# Shaping a Minibinder Against a Streptomyces Transferase

The surface covered by this 71-residue minibinder lay across strands, loops and a short helical stretch of a Streptomyces transferase. It offered exposed backbone, nonpolar side chains and charges of both signs.

Target sequence: MHDQRERTGPAHAEVAEVWPRDGRIRVIGHAVGAPSGTGTLVVRLRGAEDTELRLPAEGRDTRFEAAVPLAELAAATPDGERVWDLYLAPDGHDGTLRLGRHLDDVRGKKKIFTYPAQRAAGREFEPYYTVQDNLSIACDRGGGR

Starting binder: MEEELRRLREAARRMSPEEAREALRDVIEENGDDPEYVRRAFKILEKEGKIYSFEEKRKLYRIYRRYLRSR

Predicted starting complex, target first:
């Protein structure tokens, strides 16, 4: 018997909206492969897994909404070009769900779609899609120093 | 033309997603023989527009993709 993931793909947090404005990055989406979107948005520094921010994710059913305040992100970001990866940790679910956009007909989102950057504490933050169509936040990409 | 793209950038910040799609269609109609200009216009509209929904981003991209395939 095939497991449920073969029919719907791997469990993840499907991104519907990204609002990069007003000193924060707000994300809206829904959990795939978990019963609830309510929980915690985990923002993890790439290459330093012990460094993370945890923000509340408000939700109903599988829908979630969370915001990353850029002041907090800037305070936690080491010098240099950095990347933060976003995950949902739903209440009552073991593990985390990677935020990404996978349930559509467009591949290679990194080369197609962009979001505006914002500045906070002298750093520049930009949400973007990775080569795997996951959602991350770049800090000072392209040598912002 | 750089001045036209600068004006588009300023206008894009005030556009709805539907207005951005209309603007891209207009750019294609007026400048379709200049693919670099159309590409730059698409990138401006896609990045500077108030397009926070992925579905709206996808709709804009499909107009550009159709243009590329029609050339």
């Amino acid at each position: 018997m095939h497991d449920q993931r073969e029919r719907t793909g791997p469990a993840h947090a499907e991104v519907a909206e990204v609002w990069p404005r007003d000193g924060r990055i707000r994300v809206i989406g829904h959990a795939v492969g978990a019963p609830s979107g309510t929980g915690t948005l985990v923002v993890r520094l790439r290459g330093a897994e012990d460094t993370e921010l945890r923000l509340p994710a408000e939700g109903r059913d599988t829908r979630f909404e969370a915001a990353v305040p850029l002041a907090e992100l800037a305070a936690a970001t080491p010098d240099g070009e950095r990347v933060w990866d976003l995950y949902l940790a739903p209440d009552g679910h073991d593990g985390t769900l990677r935020l990404g956009r996978h349930l559509d007909d467009v591949r290679g989102k990194k080369k197609i779609f962009t979001y505006p950057a914002q500045r906070a504490a002298g750093r520049e933050f930009e949400p973007y899609y990775t080569v795997q169509d996951n959602l991350s936040i770049a800090c000072d990409r392209g040598g912002g120093r | 033309m750089e001045e036209e793209l600068r004006r588009l950038r300023e206008a894009a910040r005030r556009m709805s997603p539907e207005e951005a799609r209309e603007a891209l269609r207009d750019v294609i109609e007026e400048n379709g023989d200049d693919p670099e200009y159309v590409r730059r216009a698409f990138k401006i509209l896609e990045k500077e527009g108030k397009i926070y929904s992925f579905e709206e981003k996808r709709k804009l991209y499909r107009i550009y993709r159709r243009y590329l395939r029609s050339r």

The binder's third helix rested against target residues I112 to T114, and the following loop met V18 to R21. Its fourth helix covered the target's F113 and reached R101, D105 and V106.

All structures were modelled, and computation rather than experiment decided whether a change strengthened, weakened or maintained binding. Each step was made on the running best and compared with it.

## Step 1: K50R

The binder's loop residue K50 had no lasting contact with the target. K50R came out ahead in the prediction and was kept. The arginine sat near the target's R21, a pairing of like charges that did not explain the gain. The benefit may have been indirect: binder K47 now touched target P116, and binder Y52 hydrogen-bonded to R21.

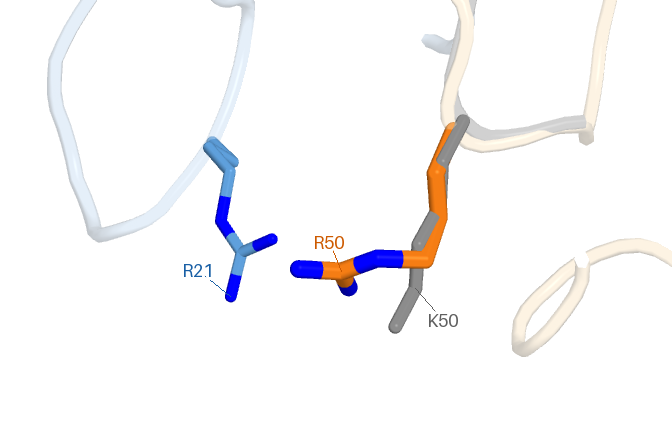
K50R beside target R21, with the old side chain gray, the new one orange and the target blue. In every panel, a dashed line is a polar contact in that particular model; the description keeps to bonds found in a majority of the models.

## Step 2: F54P

F54, in the binder's fourth helix, nestled among target R101, D104, K109, F113 and Y129 and shared a backbone hydrogen bond with A16. F54P was predicted to impair binding severely, and no reliable placement emerged. Proline lacks both an aromatic ring and a backbone NH, and either loss could have mattered.

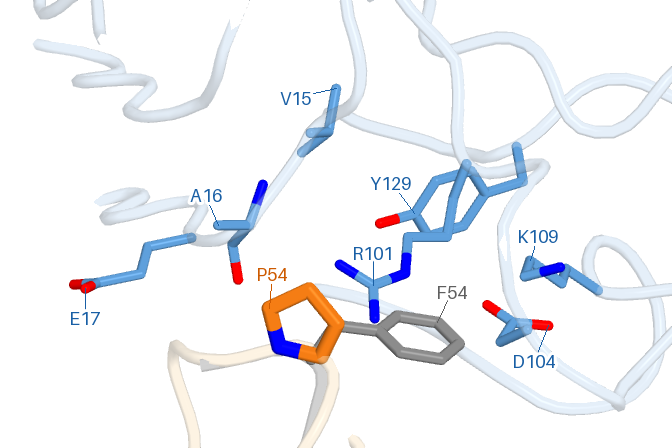
F54P laid onto the earlier pose, near target A16, R101 and Y129.

## Step 3: E46R

In the binder's third helix, E46 leaned on target F113 and hydrogen-bonded to both backbone and side chain of T114. E46R was far inferior by the score, with no dependable bound arrangement. Arginine was probably too long, and its side chain cannot accept hydrogen bonds as glutamate does.

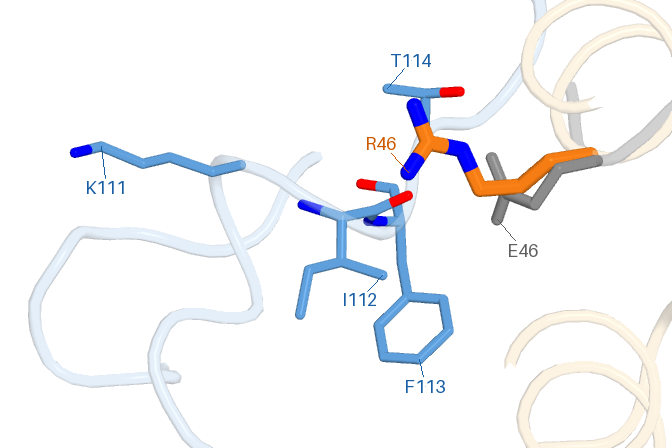
E46R laid onto the earlier pose, beside target K111 to T114.

## Step 4: E46Q

E46Q altered the same glutamate facing target F113 and T114. It outperformed the running best in silico and was adopted. Glutamine preserved those contacts, while binder F42 gained contact with target I112 and binder K43 bonded to the K111 backbone. A neutral amide may suit this uncharged patch better than a carboxylate.

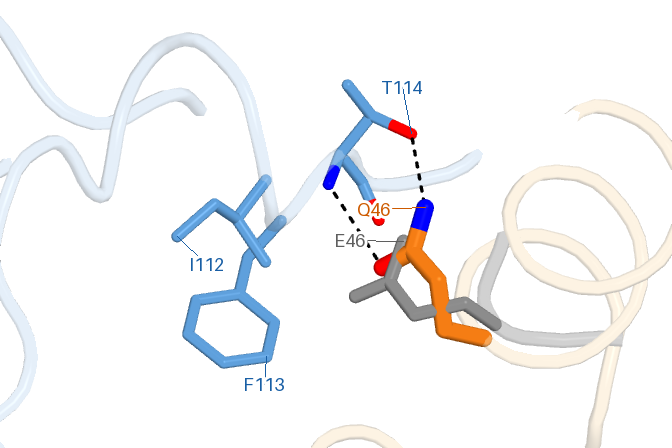
E46Q with target I112, F113 and T114.

## Step 5: E29R/R58K

Binder E29, in the second helix, had no regular partner on the target, while R58, in the fourth, formed a salt bridge with D105 and touched V106. E29R/R58K was a better predicted binder, and both changes were carried forward.

R29 remained unengaged, K58 kept the bridge and now met target F113, and binder K43 lost its bond to I112. Neither change could be credited separately.

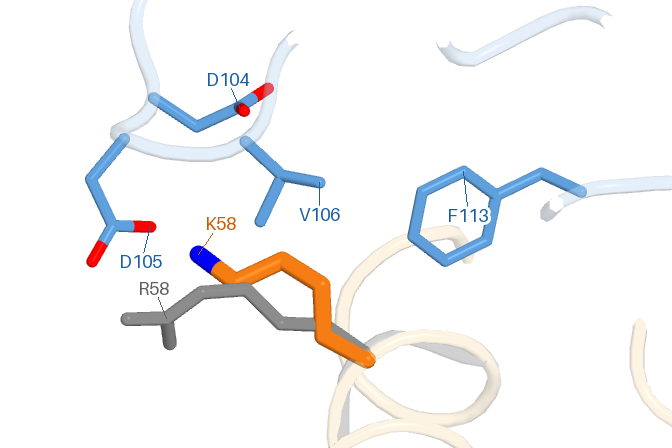
R58K with target D104, D105, V106 and F113.

## Step 6: F54Y/Y61Q

The binder's fourth helix pressed two rings against target F113: F54, which also met R101, K109 and Y129, and Y61, which also met V106 and I112. F54Y/Y61Q fell far behind in the prediction and could not be placed with confidence. Crowding by the added hydroxyl, loss of the ring at 61, or both may have been responsible.

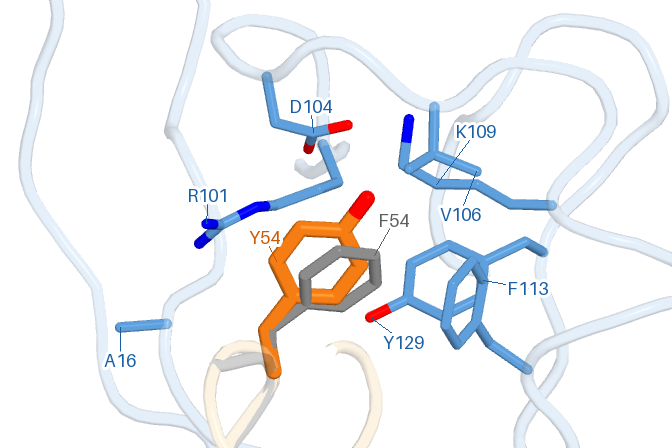
F54Y laid onto the earlier pose, among target R101, K109, F113 and Y129.

## Step 7: Y52K

The binder's loop residue Y52 lay along target V18, W19, P20 and R21, pairing its backbone with that of V18. Y52K was a much poorer predicted binder. Lysine touched only W19, and nearby binder residues lost contacts too, although K43 regained its bond to target I112. A flexible chain apparently could not replace the broad ring.

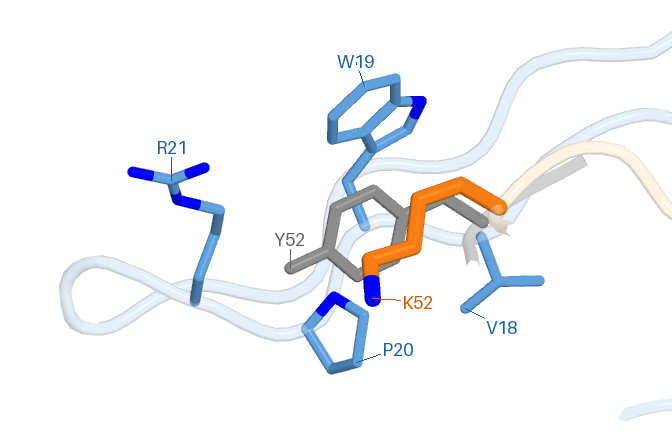
Y52K against target V18 to R21.

## Step 8: E48D/S53G

Binder E48, in the third helix, grazed target P116, and loop residue S53 rested on target E17. E48D/S53G underperformed badly in silico. D48 made no persistent contact, and G53 only brushed A16 and E17. Glycine may have loosened the backbone between binder Y52 and F54, though its effect was not isolated.

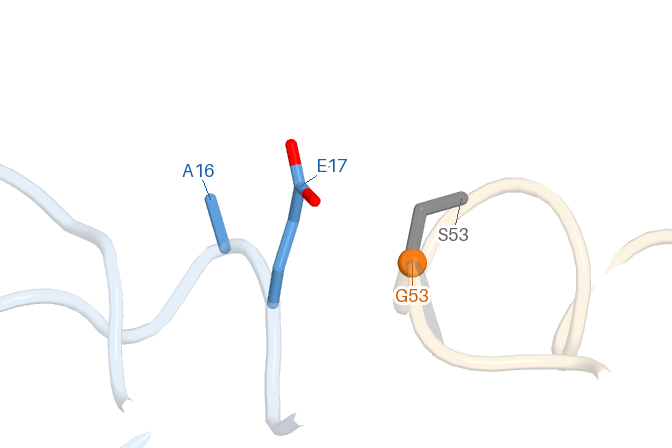
S53G beside target A16 and E17.

## Step 9: E55D

E55, in the binder's fourth helix, formed a salt bridge with target R101. E55D left predicted binding about the same and was not adopted. Aspartate made the same bridge, suggesting that either length of acidic side chain could reach.

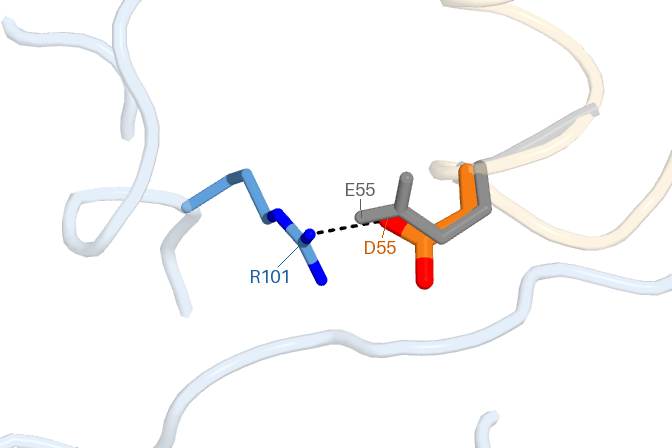
E55D with target R101.

## Step 10: E48Y/K58L

Binder E48 skimmed target P116, while K58 paired with target D105 and touched F113. E48Y/K58L was superior by the score and became the running best.

Y48 settled against P116, and L58 against D104 and V106. Elsewhere, binder K43 recovered its bond to I112, while S53 lost its contact with E17 and K57 its bond to T114. Added nonpolar packing plausibly outweighed the lost salt bridge, but each change's share was unknown.

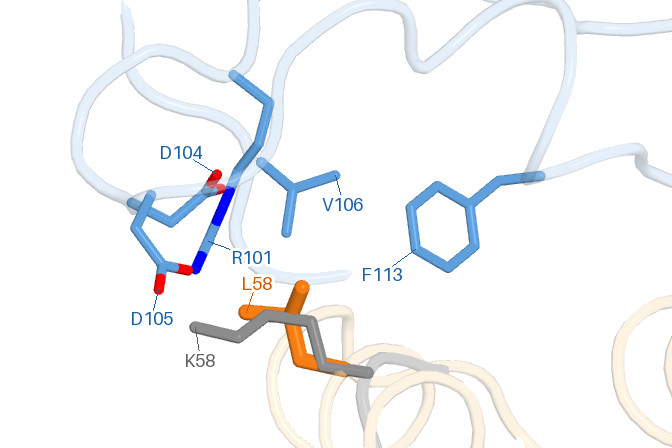
K58L with target D104, D105, V106 and F113.

## Step 11: Q46R

Binder Q46 touched target F113 and hydrogen-bonded to T114. With Q46R, the design came out far behind in the prediction. Arginine reached target K111 and I112 and still bonded to the T114 side chain, but let go of F113 and the T114 backbone. Binder F42 and K43 also lost their contacts, suggesting that the long side chain displaced its neighbors.

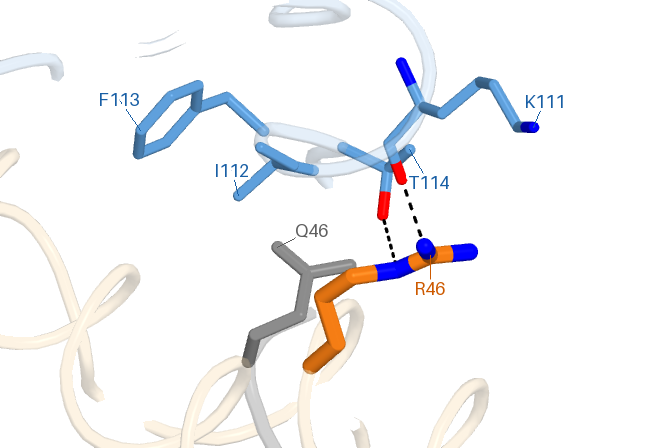
Q46R beside target K111 to T114.

## Step 12: R25E/Q46N

R25, in the binder's second helix, had no stable target contact, whereas Q46 engaged F113 and T114. R25E/Q46N was roughly level by the score, so the running best stood.

E25 stayed unengaged, and N46 retained only the bond to the T114 backbone, perhaps the contact that mattered most there. Binder K57 regained its own bond to T114, possibly offsetting losses at K43 and L58.

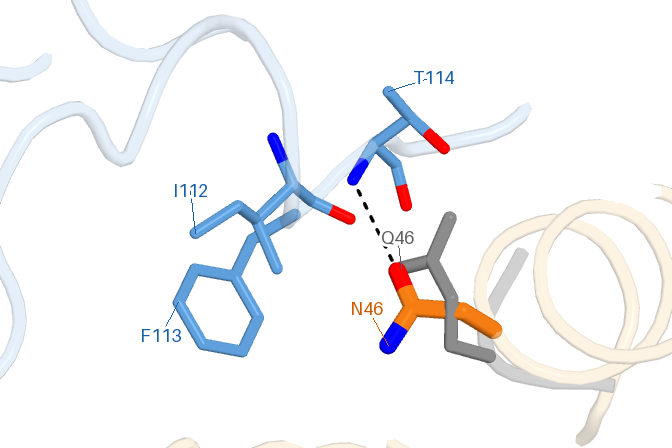
Q46N with target I112, F113 and T114.

## Step 13: K47Q

K47, in the binder's third helix, stretched across target T114, Y115 and P116. K47Q performed about equally in silico and was not kept. Glutamine preserved the packing and added hydrogen bonds to T114 and the Y115 backbone. Such bonds may merely repay the cost of removing water from polar groups.

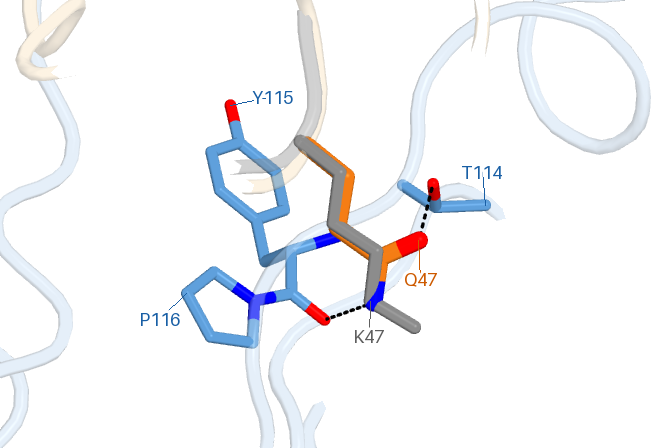
K47Q along target T114, Y115 and P116.

## Step 14: Y52I

Binder Y52 covered target V18 to R21, with hydrogen bonds to the V18 backbone and to R21. Y52I was predicted to impair binding. Isoleucine touched E17 and W19 but made neither bond, so a nonpolar side chain alone seemed insufficient here.

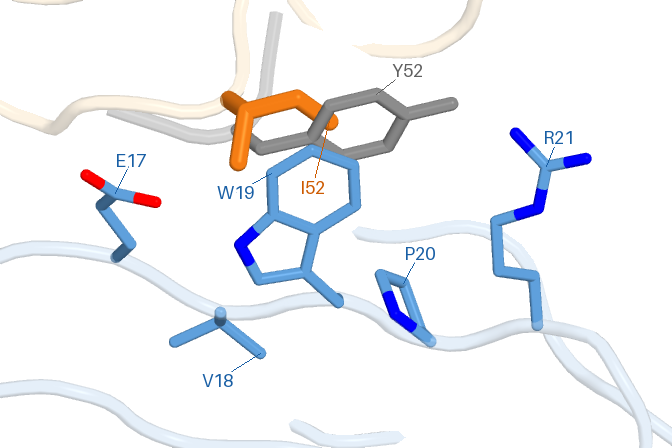
Y52I against target E17 to R21.

## Step 15: K47V/F54D

Binder K47 lay over target T114 to P116, and F54 sat among target R101, K109, F113 and Y129. K47V/F54D was greatly inferior by the score and gave no trustworthy complex. Putting a small acid in the ring's place was a plausible cause, although valine's shorter reach may have contributed.

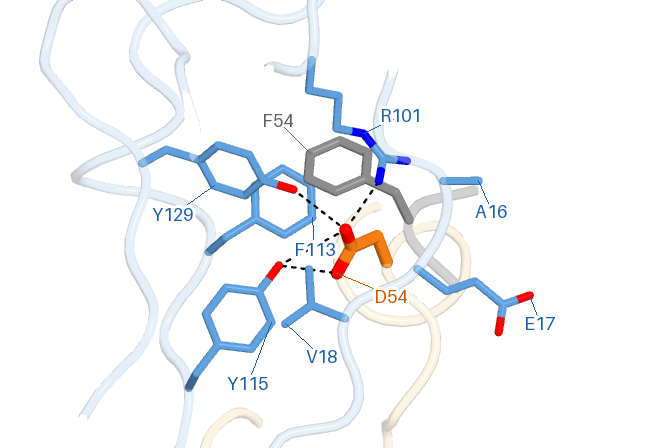
F54D laid onto the earlier pose, near target A16, R101, F113 and Y129.

## Step 16: R50W

In the binder's loop, R50 stood close to target R21. R50W yielded a poorer predicted binder. Tryptophan made only glancing contact with R21, so removing the apparent repulsion brought little packing in return. The contacts offered no fuller explanation.

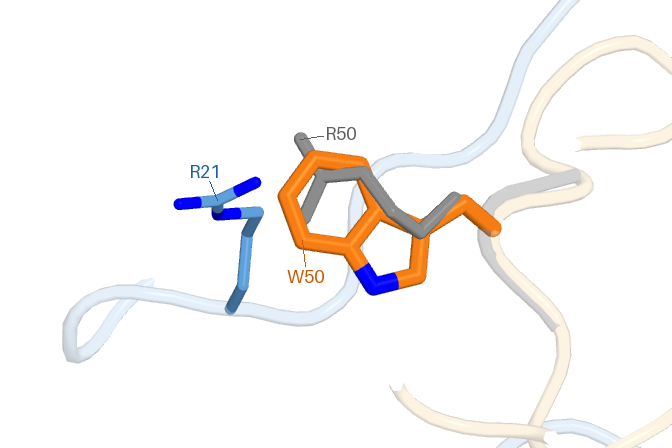
R50W beside target R21.

## Step 17: F42W/K57W

F42, in the binder's third helix, touched target I112, and K57, in the fourth, lay against F113 and Y115. F42W/K57W underperformed by a wide margin in silico.

W42 had no consistent contact, and W57 met I112 and F113. Binder F54, L58 and Y61 lost touch with target Y129, D104 and F113, respectively. One or both bulky rings may have shifted the fourth helix.

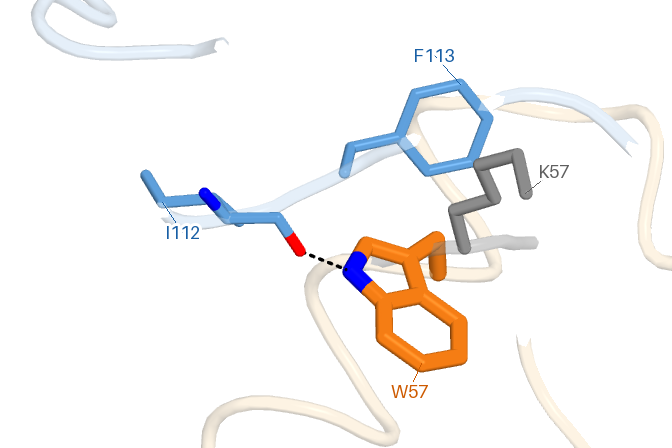
K57W near target I112 and F113, with the old binder laid onto the new pose.

## The overall best

The best design came from step 10 and carried E29R/E46Q/E48Y/K50R/R58L. It was a far better predicted binder than the start, with a confidently modelled interface.

Final binder: MEEELRRLREAARRMSPEEAREALRDVIRENGDDPEYVRRAFKILQKYGRIYSFEEKLKLYRIYRRYLRSR

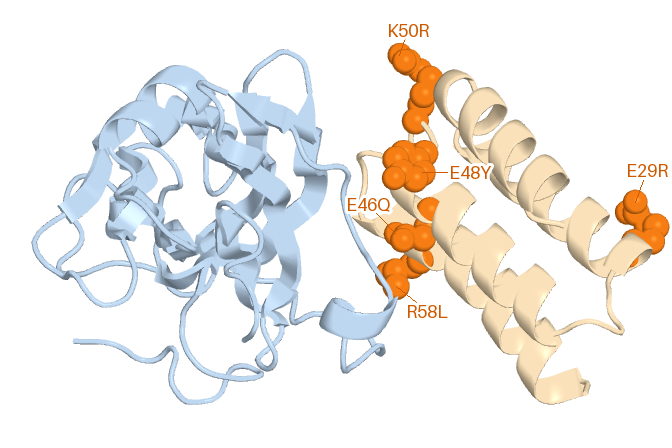
The final complex, with the target pale blue, the binder pale orange and side chains differing from the start as orange spheres.

## What this target wants

The predictions favored aromatic residues at binder positions 52 and 54, with their backbones paired to target V18 and A16. Around the target's I112 to P116, they favored a neutral amide at binder 46 and accepted lysine or glutamine at 47, with F42, K43, K57 and Y61 completing the contact. Arginine was preferred at binder 50, either acid served at 55, and tyrosine at 48 with leucine at 58 was favored as a pair.

They disfavored arginine at binder 46, tryptophan at 50, lysine or isoleucine at 52, and proline at 54. F54Y/Y61Q, E48D/S53G, K47V/F54D and F42W/K57W were strongly disfavored as pairs. Overall, predicted binding tracked close packing and backbone hydrogen bonds around the aromatic anchors more than extra bulk or added polar contacts.